Student: The target is the TnsA-like heteromeric transposase endonuclease subunit from Kitasatospora, possibly a single domain of it.

Target sequence: MRATRTRTLQPLPHTPAPLFLRYYDATGTEHLVPAADATTVPFEDCLPARDLPSYPGIRHTPGSYWAACCDAVLDYESYLESKWMRLLDFDHQVKALSAQPFLFEGADRSGKWRHTPDLFVRRTDGSALLLDVKNPLRIQTPRVLHQARRTASACELMGWDYQMVGEPDPQLWATVEWLGGYRRPLNATADLIGPLLDLATDPVPIGALVSFLDPELARPVVYHLMWHHRLRFDLTRPLRDHTPVWTAHRGNTP

Starting binder: MTEEKRQELIAMAIARLAEMGVDATEDDLDIEIFAYYRNGDSPDESYALAIRHKKTGKPYLLHFS

Tutor: Every structure and binding outcome here is predicted by computation, not measured.

Student: What does Tyr36Trp do to the binder?

Tutor: It is predicted to impair binding severely. Tyr36, on the binder's first strand, hydrogen-bonds to the backbone of target Pro203 and lies against Pro203, Pro205 and Pro244. Tryptophan lacks the hydroxyl, which may matter here, but the mutant has no reliable placement to inspect. The starting design remains our reference.

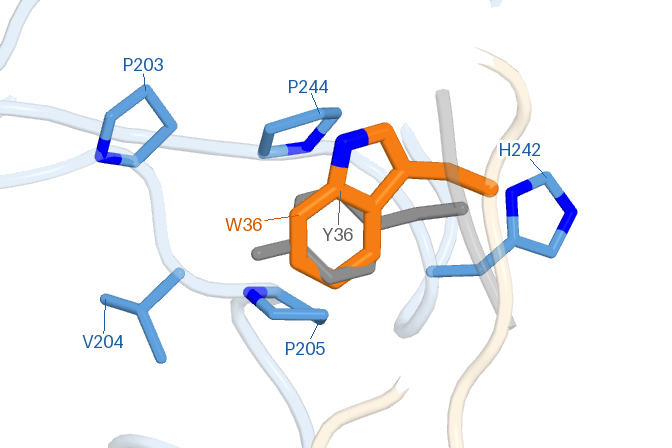
Tyr36Trp near target Pro203, Pro205 and Pro244, with the old side chain gray, the new one orange and target residues blue. Dashes in these pictures mark polar contacts in a single prediction; the discussion ignores those that don't recur across predictions.

Student: What about Tyr36Phe+Pro59Trp+His63Leu?

Tutor: That mutant is far less likely to bind, by the model. Besides removing the Tyr36 hydroxyl, it alters the third strand, where Pro59 meets target Phe212 and His63 meets target Val204. No trustworthy complex emerges, and the blame cannot be divided.

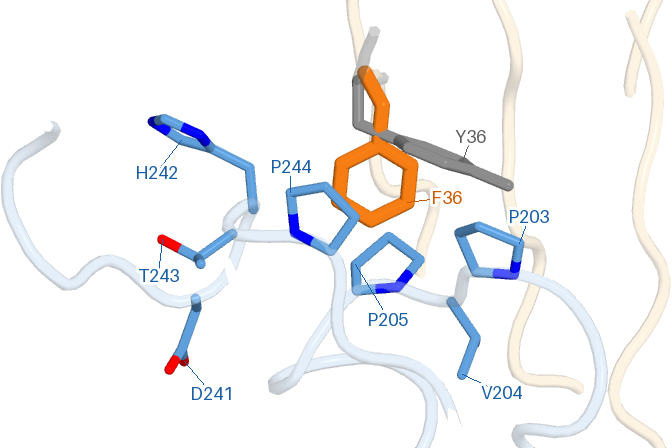
Tyr36Phe, overlaid on the earlier design's pose, near target Pro203, Pro205 and Pro244.

Student: And Glu32Lys+Gly40Asn?

Tutor: The modelled interface improves. On the first strand, Glu32 hydrogen-bonds to target Ser211, whereas lysine only grazes it. Loop residue Gly40 has no lasting contact, but asparagine's amide hydrogen-bonds to target Asp234. Tyr36 also stops packing against Pro203. The new bond may outweigh the losses, though neither substitution is tested alone. This becomes the reference.

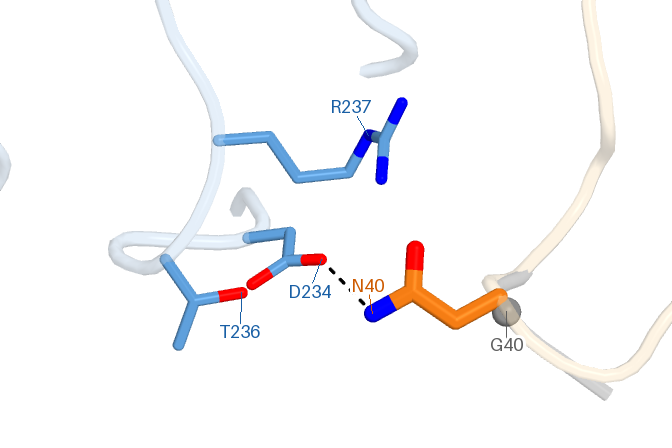
Gly40Asn with target Asp234, Thr236 and Arg237.

Student: How does Tyr37Trp+Ala50Ser+Pro59Ile fare?

Tutor: It is expected to hurt badly. In the reference, loop residue Tyr37 brushes target Pro244, Ala50 on the second strand lightly touches target Ala208 and Ser211, and Pro59 rests on Phe212. The mutant cannot be placed with confidence, so the cause is unresolved.

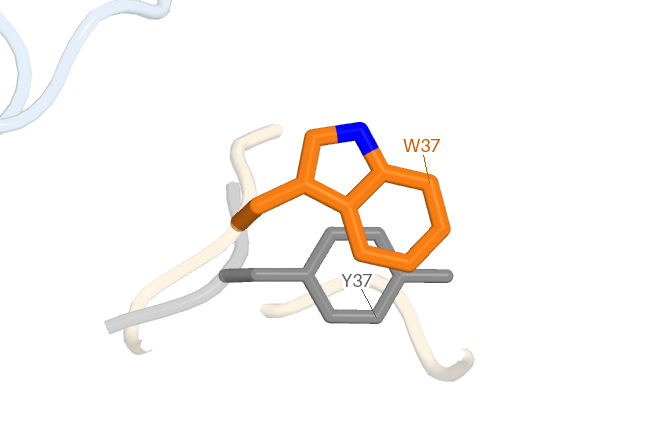
Tyr37Trp, with no target residue near enough to be drawn.

Student: What does Tyr36Trp do now that Lys32 and Asn40 are present?

Tutor: It is predicted to bind more weakly than the reference. The larger ring keeps target Pro205 and Pro244 and reaches Pro203, but tyrosine's hydrogen bond to the Pro203 backbone disappears, as does the bond from binder Asn40 to Asp234. The added packing apparently does not cover those losses.

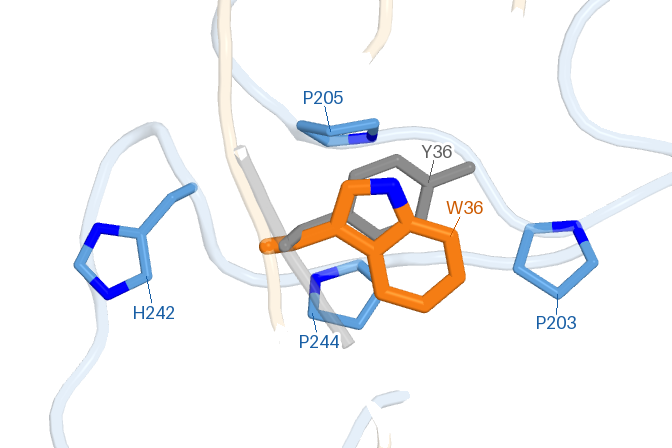
Tyr36Trp with target Pro203, Pro205, His242 and Pro244.

Student: And Pro59Val alone?

Tutor: The modelled interface deteriorates sharply, leaving no dependable pose. Valine is nonpolar and similar in size, so those properties seem insufficient beside target Phe212. Proline's ring may fit better, or its restricted backbone may help shape the third strand.

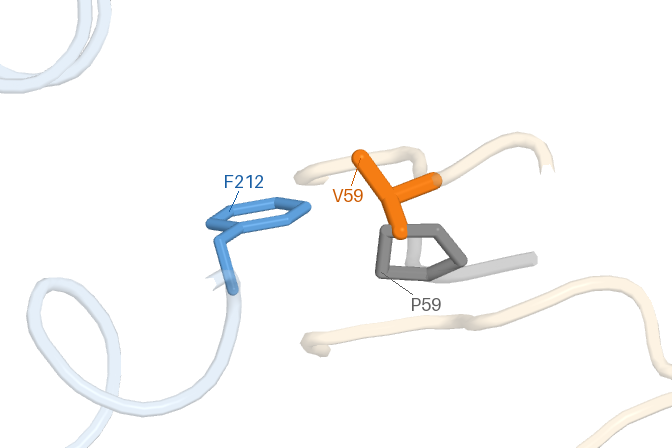
Pro59Val beside target Phe212.

Student: What happens with Tyr37Lys+Ser46Asp+Ala48Thr?

Tutor: This is predicted to improve binding, and becomes the reference. Lys37 gives up tyrosine's faint touch on target Pro244, and position 46, on the second strand, has no steady contact before or after. Further along that strand, Thr48 lies against target Pro205 as alanine does. Meanwhile binder Ala50 and Leu61 both settle onto target Ala208. That suggests a snugger fit, but no single substitution can take the credit.

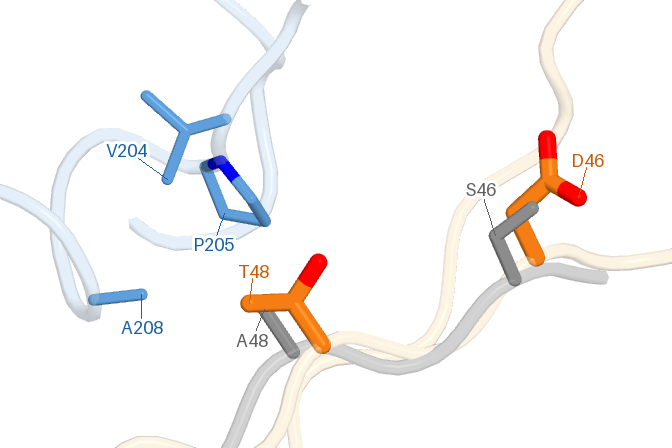
Ala48Thr and Ser46Asp with target Val204, Pro205 and Ala208.

Student: What about Pro59Ile by itself?

Tutor: It is expected to hurt. Isoleucine keeps target Phe212 and adds Leu199, but the binder shifts. Its Asp30 and Lys32 now lean on Phe212, and Lys32 hydrogen-bonds to the backbone of Ser211. In exchange, binder Phe34 leaves Pro205 and Asp241, and Tyr36 leaves Pro244. Those aromatic contacts seem worth more than the new ones.

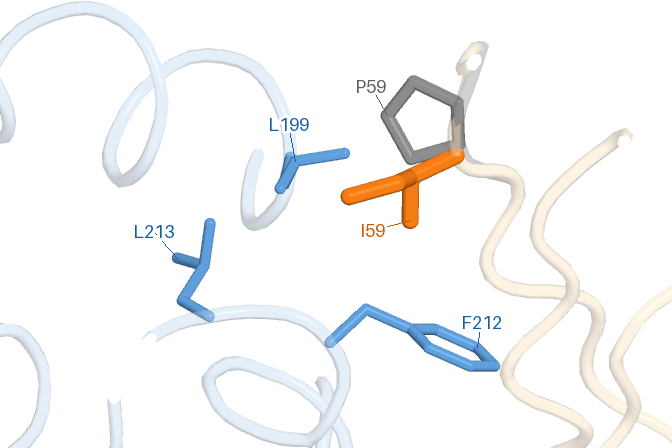
Pro59Ile near target Leu199, Phe212 and Leu213, with the old binder overlaid on the new pose.

Student: And Ala50Ser by itself?

Tutor: The mutant is less likely to bind, by the model. Serine sits against target Ala208 just as alanine does, so the contacts do not explain it. Possibly the hydroxyl pays a price for leaving water without gaining a partner.

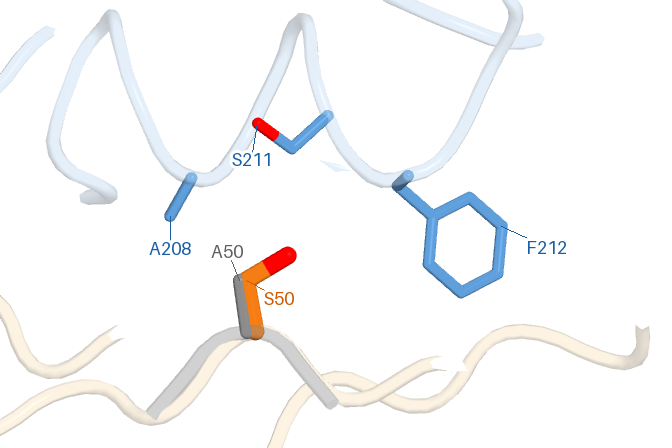
Ala50Ser with target Ala208, Ser211 and Phe212.

Student: How does Phe34Leu do?

Tutor: It is predicted to bind much more weakly. Phe34, on the first strand, spreads across target Pro205, Gly207, Ala208 and Asp241. With leucine, no convincing complex forms. Glycine and alanine leave a shallow surface that a flat ring probably covers better than a smaller, branched side chain.

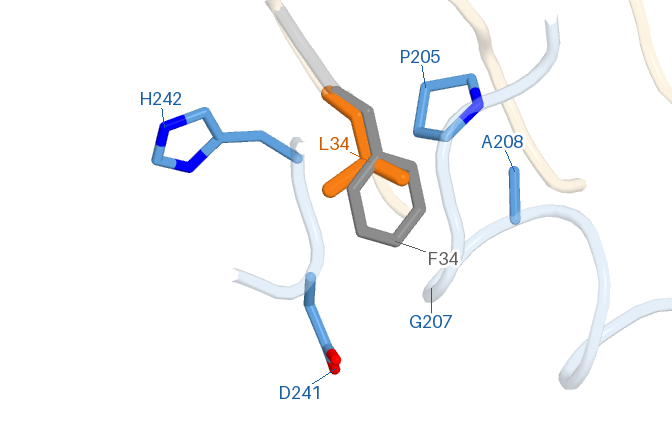
Phe34Leu, overlaid on the earlier design's pose, near target Pro205, Gly207, Ala208 and Asp241.

Student: What does Ala50Gly do?

Tutor: The modelled interface deteriorates greatly, and the binder's position becomes uncertain. Glycine removes the methyl group that meets target Ala208, and it tends to destabilize strands. Together with the serine result, this suggests a preference for a small nonpolar side chain.

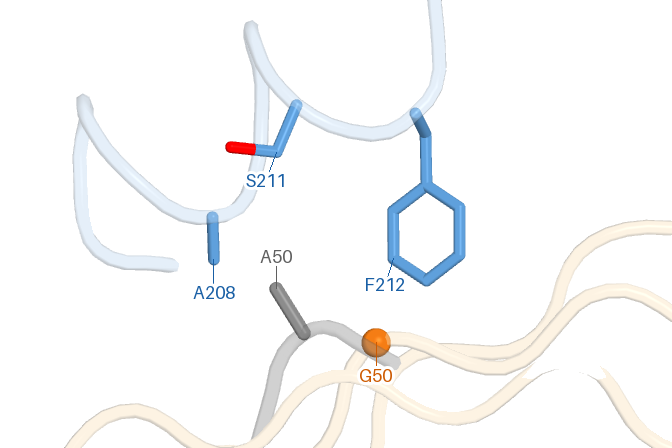
Ala50Gly with target Ala208, Ser211 and Phe212.

Student: And Pro59Tyr?

Tutor: It is expected to hurt a great deal. An aromatic ring could in principle stack on target Phe212, but the proline contact is given up with no credible pose in return. As with valine and isoleucine, proline's particular shape or rigidity may be what is missing.

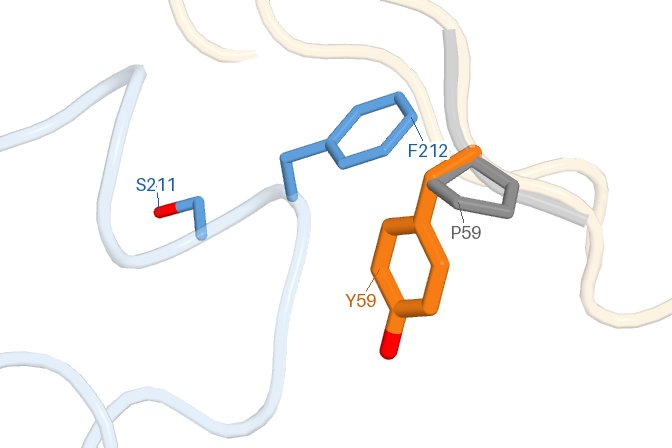
Pro59Tyr, overlaid on the earlier design's pose, near target Ser211 and Phe212.

Student: What about Lys32Gln+Asn40Leu+Leu61Phe?

Tutor: The model makes this one far less likely to bind, and cannot dock it reliably. In the reference, Lys32 only skims target Ser211, and Asn40 now only skims Asp234 and Arg237. Leu61, on the third strand, sits firmly against Ala208 and Phe212. Crowding by phenylalanine is plausible there, but the other substitutions could contribute.

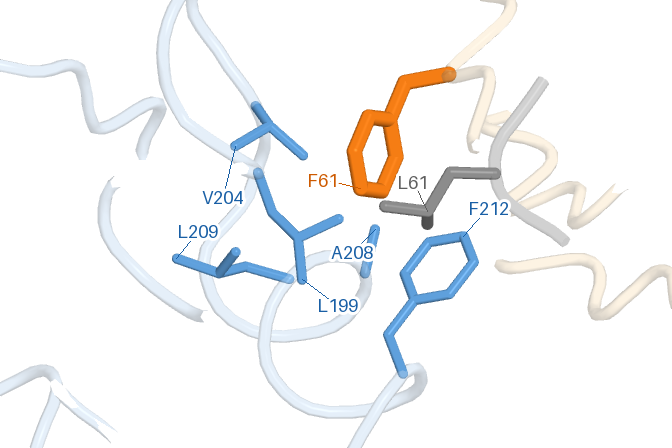
Leu61Phe with target Leu199, Val204, Ala208, Leu209 and Phe212.

Student: How does Ala35Leu fare?

Tutor: It is predicted to impair binding. Either side chain at this first-strand position makes only glancing contact with target His242, and binder Lys37 even gains a backbone hydrogen bond with target Arg237. The contacts do not account for the decline.

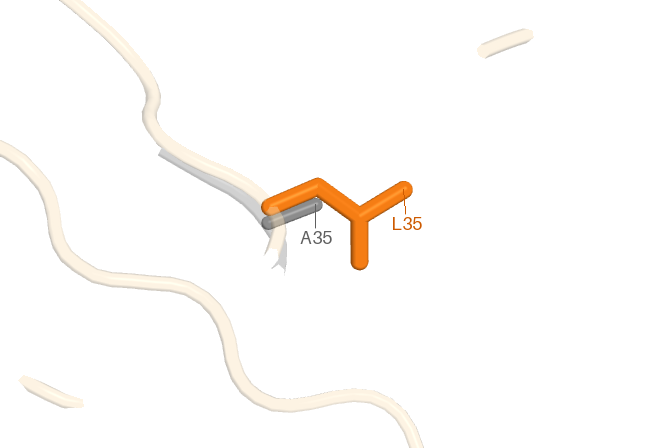
Ala35Leu, with no target residue within drawing range.

Student: And Asn40Ala+Tyr60Phe?

Tutor: Predicted binding is essentially unchanged, so the reference stays. Alanine drops Asn40's faint contacts with target Asp234 and Arg237, while position 60, on the third strand, grazes Phe212 with either ring. Neither the amide nor the hydroxyl seems to contribute much in this design.

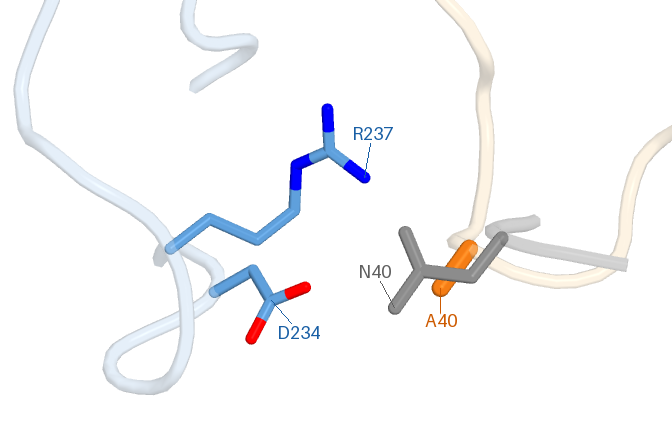
Asn40Ala with target Asp234 and Arg237.

Student: What does Tyr36Trp do in the present reference, with Lys37, Asp46 and Thr48?

Tutor: Here it is predicted to bind more tightly, and it is carried forward. In this background Tyr36 lies against target Pro205 and Pro244 but no longer hydrogen-bonds to Pro203. Tryptophan keeps both prolines and adds Pro203, while binder Thr48 gains contact with Ala208. Both earlier attempts replace a tyrosine that is making that bond. Now the broader ring seems to add packing without that sacrifice.

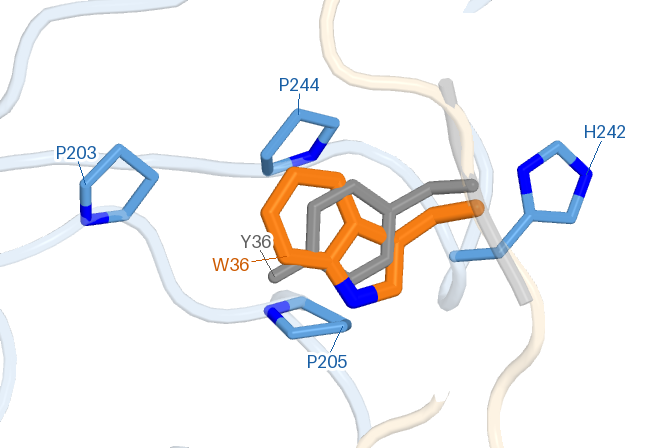
Tyr36Trp among target Pro203, Pro205, His242 and Pro244.

Student: What about Arg38Trp+Thr48Val+Ala50Glu?

Tutor: It is predicted to impair binding heavily, with no firm placement on the target. Loop residue Arg38 scarcely reaches target Pro203, but Thr48 rests on Pro205 and Ala208, and Ala50 on Ala208. Putting charged glutamate in that close nonpolar contact is a likely problem, given the other position 50 results, though this mutant does not isolate it.

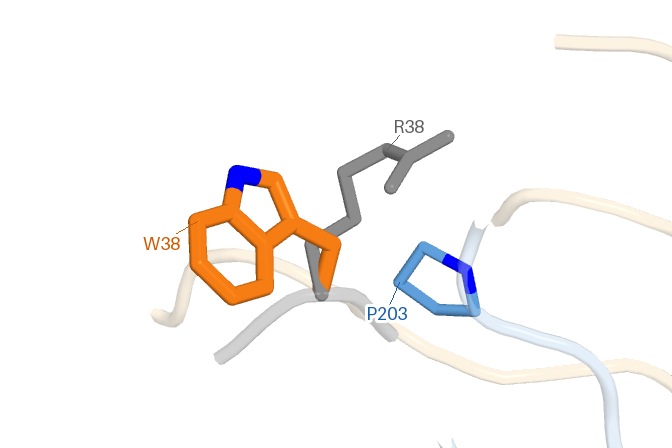
Arg38Trp, overlaid on the earlier design's pose, near target Pro203.

Student: And Phe34Leu with Trp36 in place?

Tutor: That mutant is much less likely to bind, by the model. Without the ring over target Pro205, Gly207, Ala208 and Asp241, the pose is again unreliable. The nearby tryptophan apparently cannot compensate.

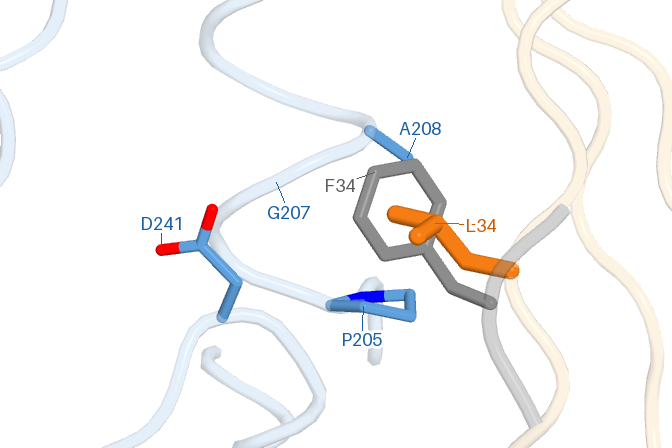
Phe34Leu with target Pro205, Gly207, Ala208 and Asp241.

Student: Which design comes out best overall?

Tutor: The one carrying Glu32Lys+Tyr36Trp+Tyr37Lys+Gly40Asn+Ser46Asp+Ala48Thr. It is predicted to bind far better than the starting design, with a confidently modelled interface.

Final binder: MTEEKRQELIAMAIARLAEMGVDATEDDLDIKIFAWKRNNDSPDEDYTLAIRHKKTGKPYLLHFS

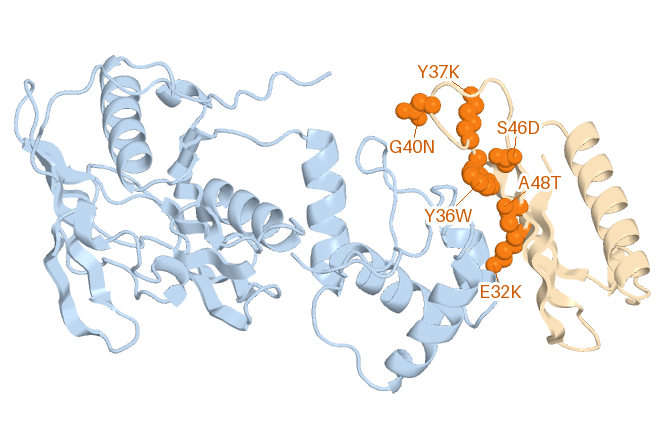
The final complex, with the target pale blue, the binder pale orange and side chains that differ from the start as orange spheres.

Student: So what does this target want from a binder?

Tutor: The predictions favor a closely fitted, mostly nonpolar sheet face over the target's Pro205, Gly207, Ala208 and Phe212. On the binder's first strand, they favor phenylalanine at 34 and an aromatic ring at 36 against the target's prolines. Tryptophan wins there only in the background where tyrosine has already lost its hydrogen bond.

On the second strand, they favor compact side chains: threonine at 48, which arrives with other substitutions, and alanine at 50. On the third, Pro59 and Leu61 meet target Phe212, with Leu61 also covering Ala208.

Polar contacts complete the interface. Binder Arg52 hydrogen-bonds to the backbone of target Ser211, Phe212 and Leu213, though no mutant tests it. Binder Asn40 ends up hydrogen-bonded to target Arg237, but looks dispensable in an earlier reference.

The predictions argue against trading Phe34 for leucine, replacing Pro59, making Ala50 polar or removing its methyl, and putting leucine at 35. They also suggest that extra contacts are a poor bargain when they pull the binder's aromatic rings off the target's prolines.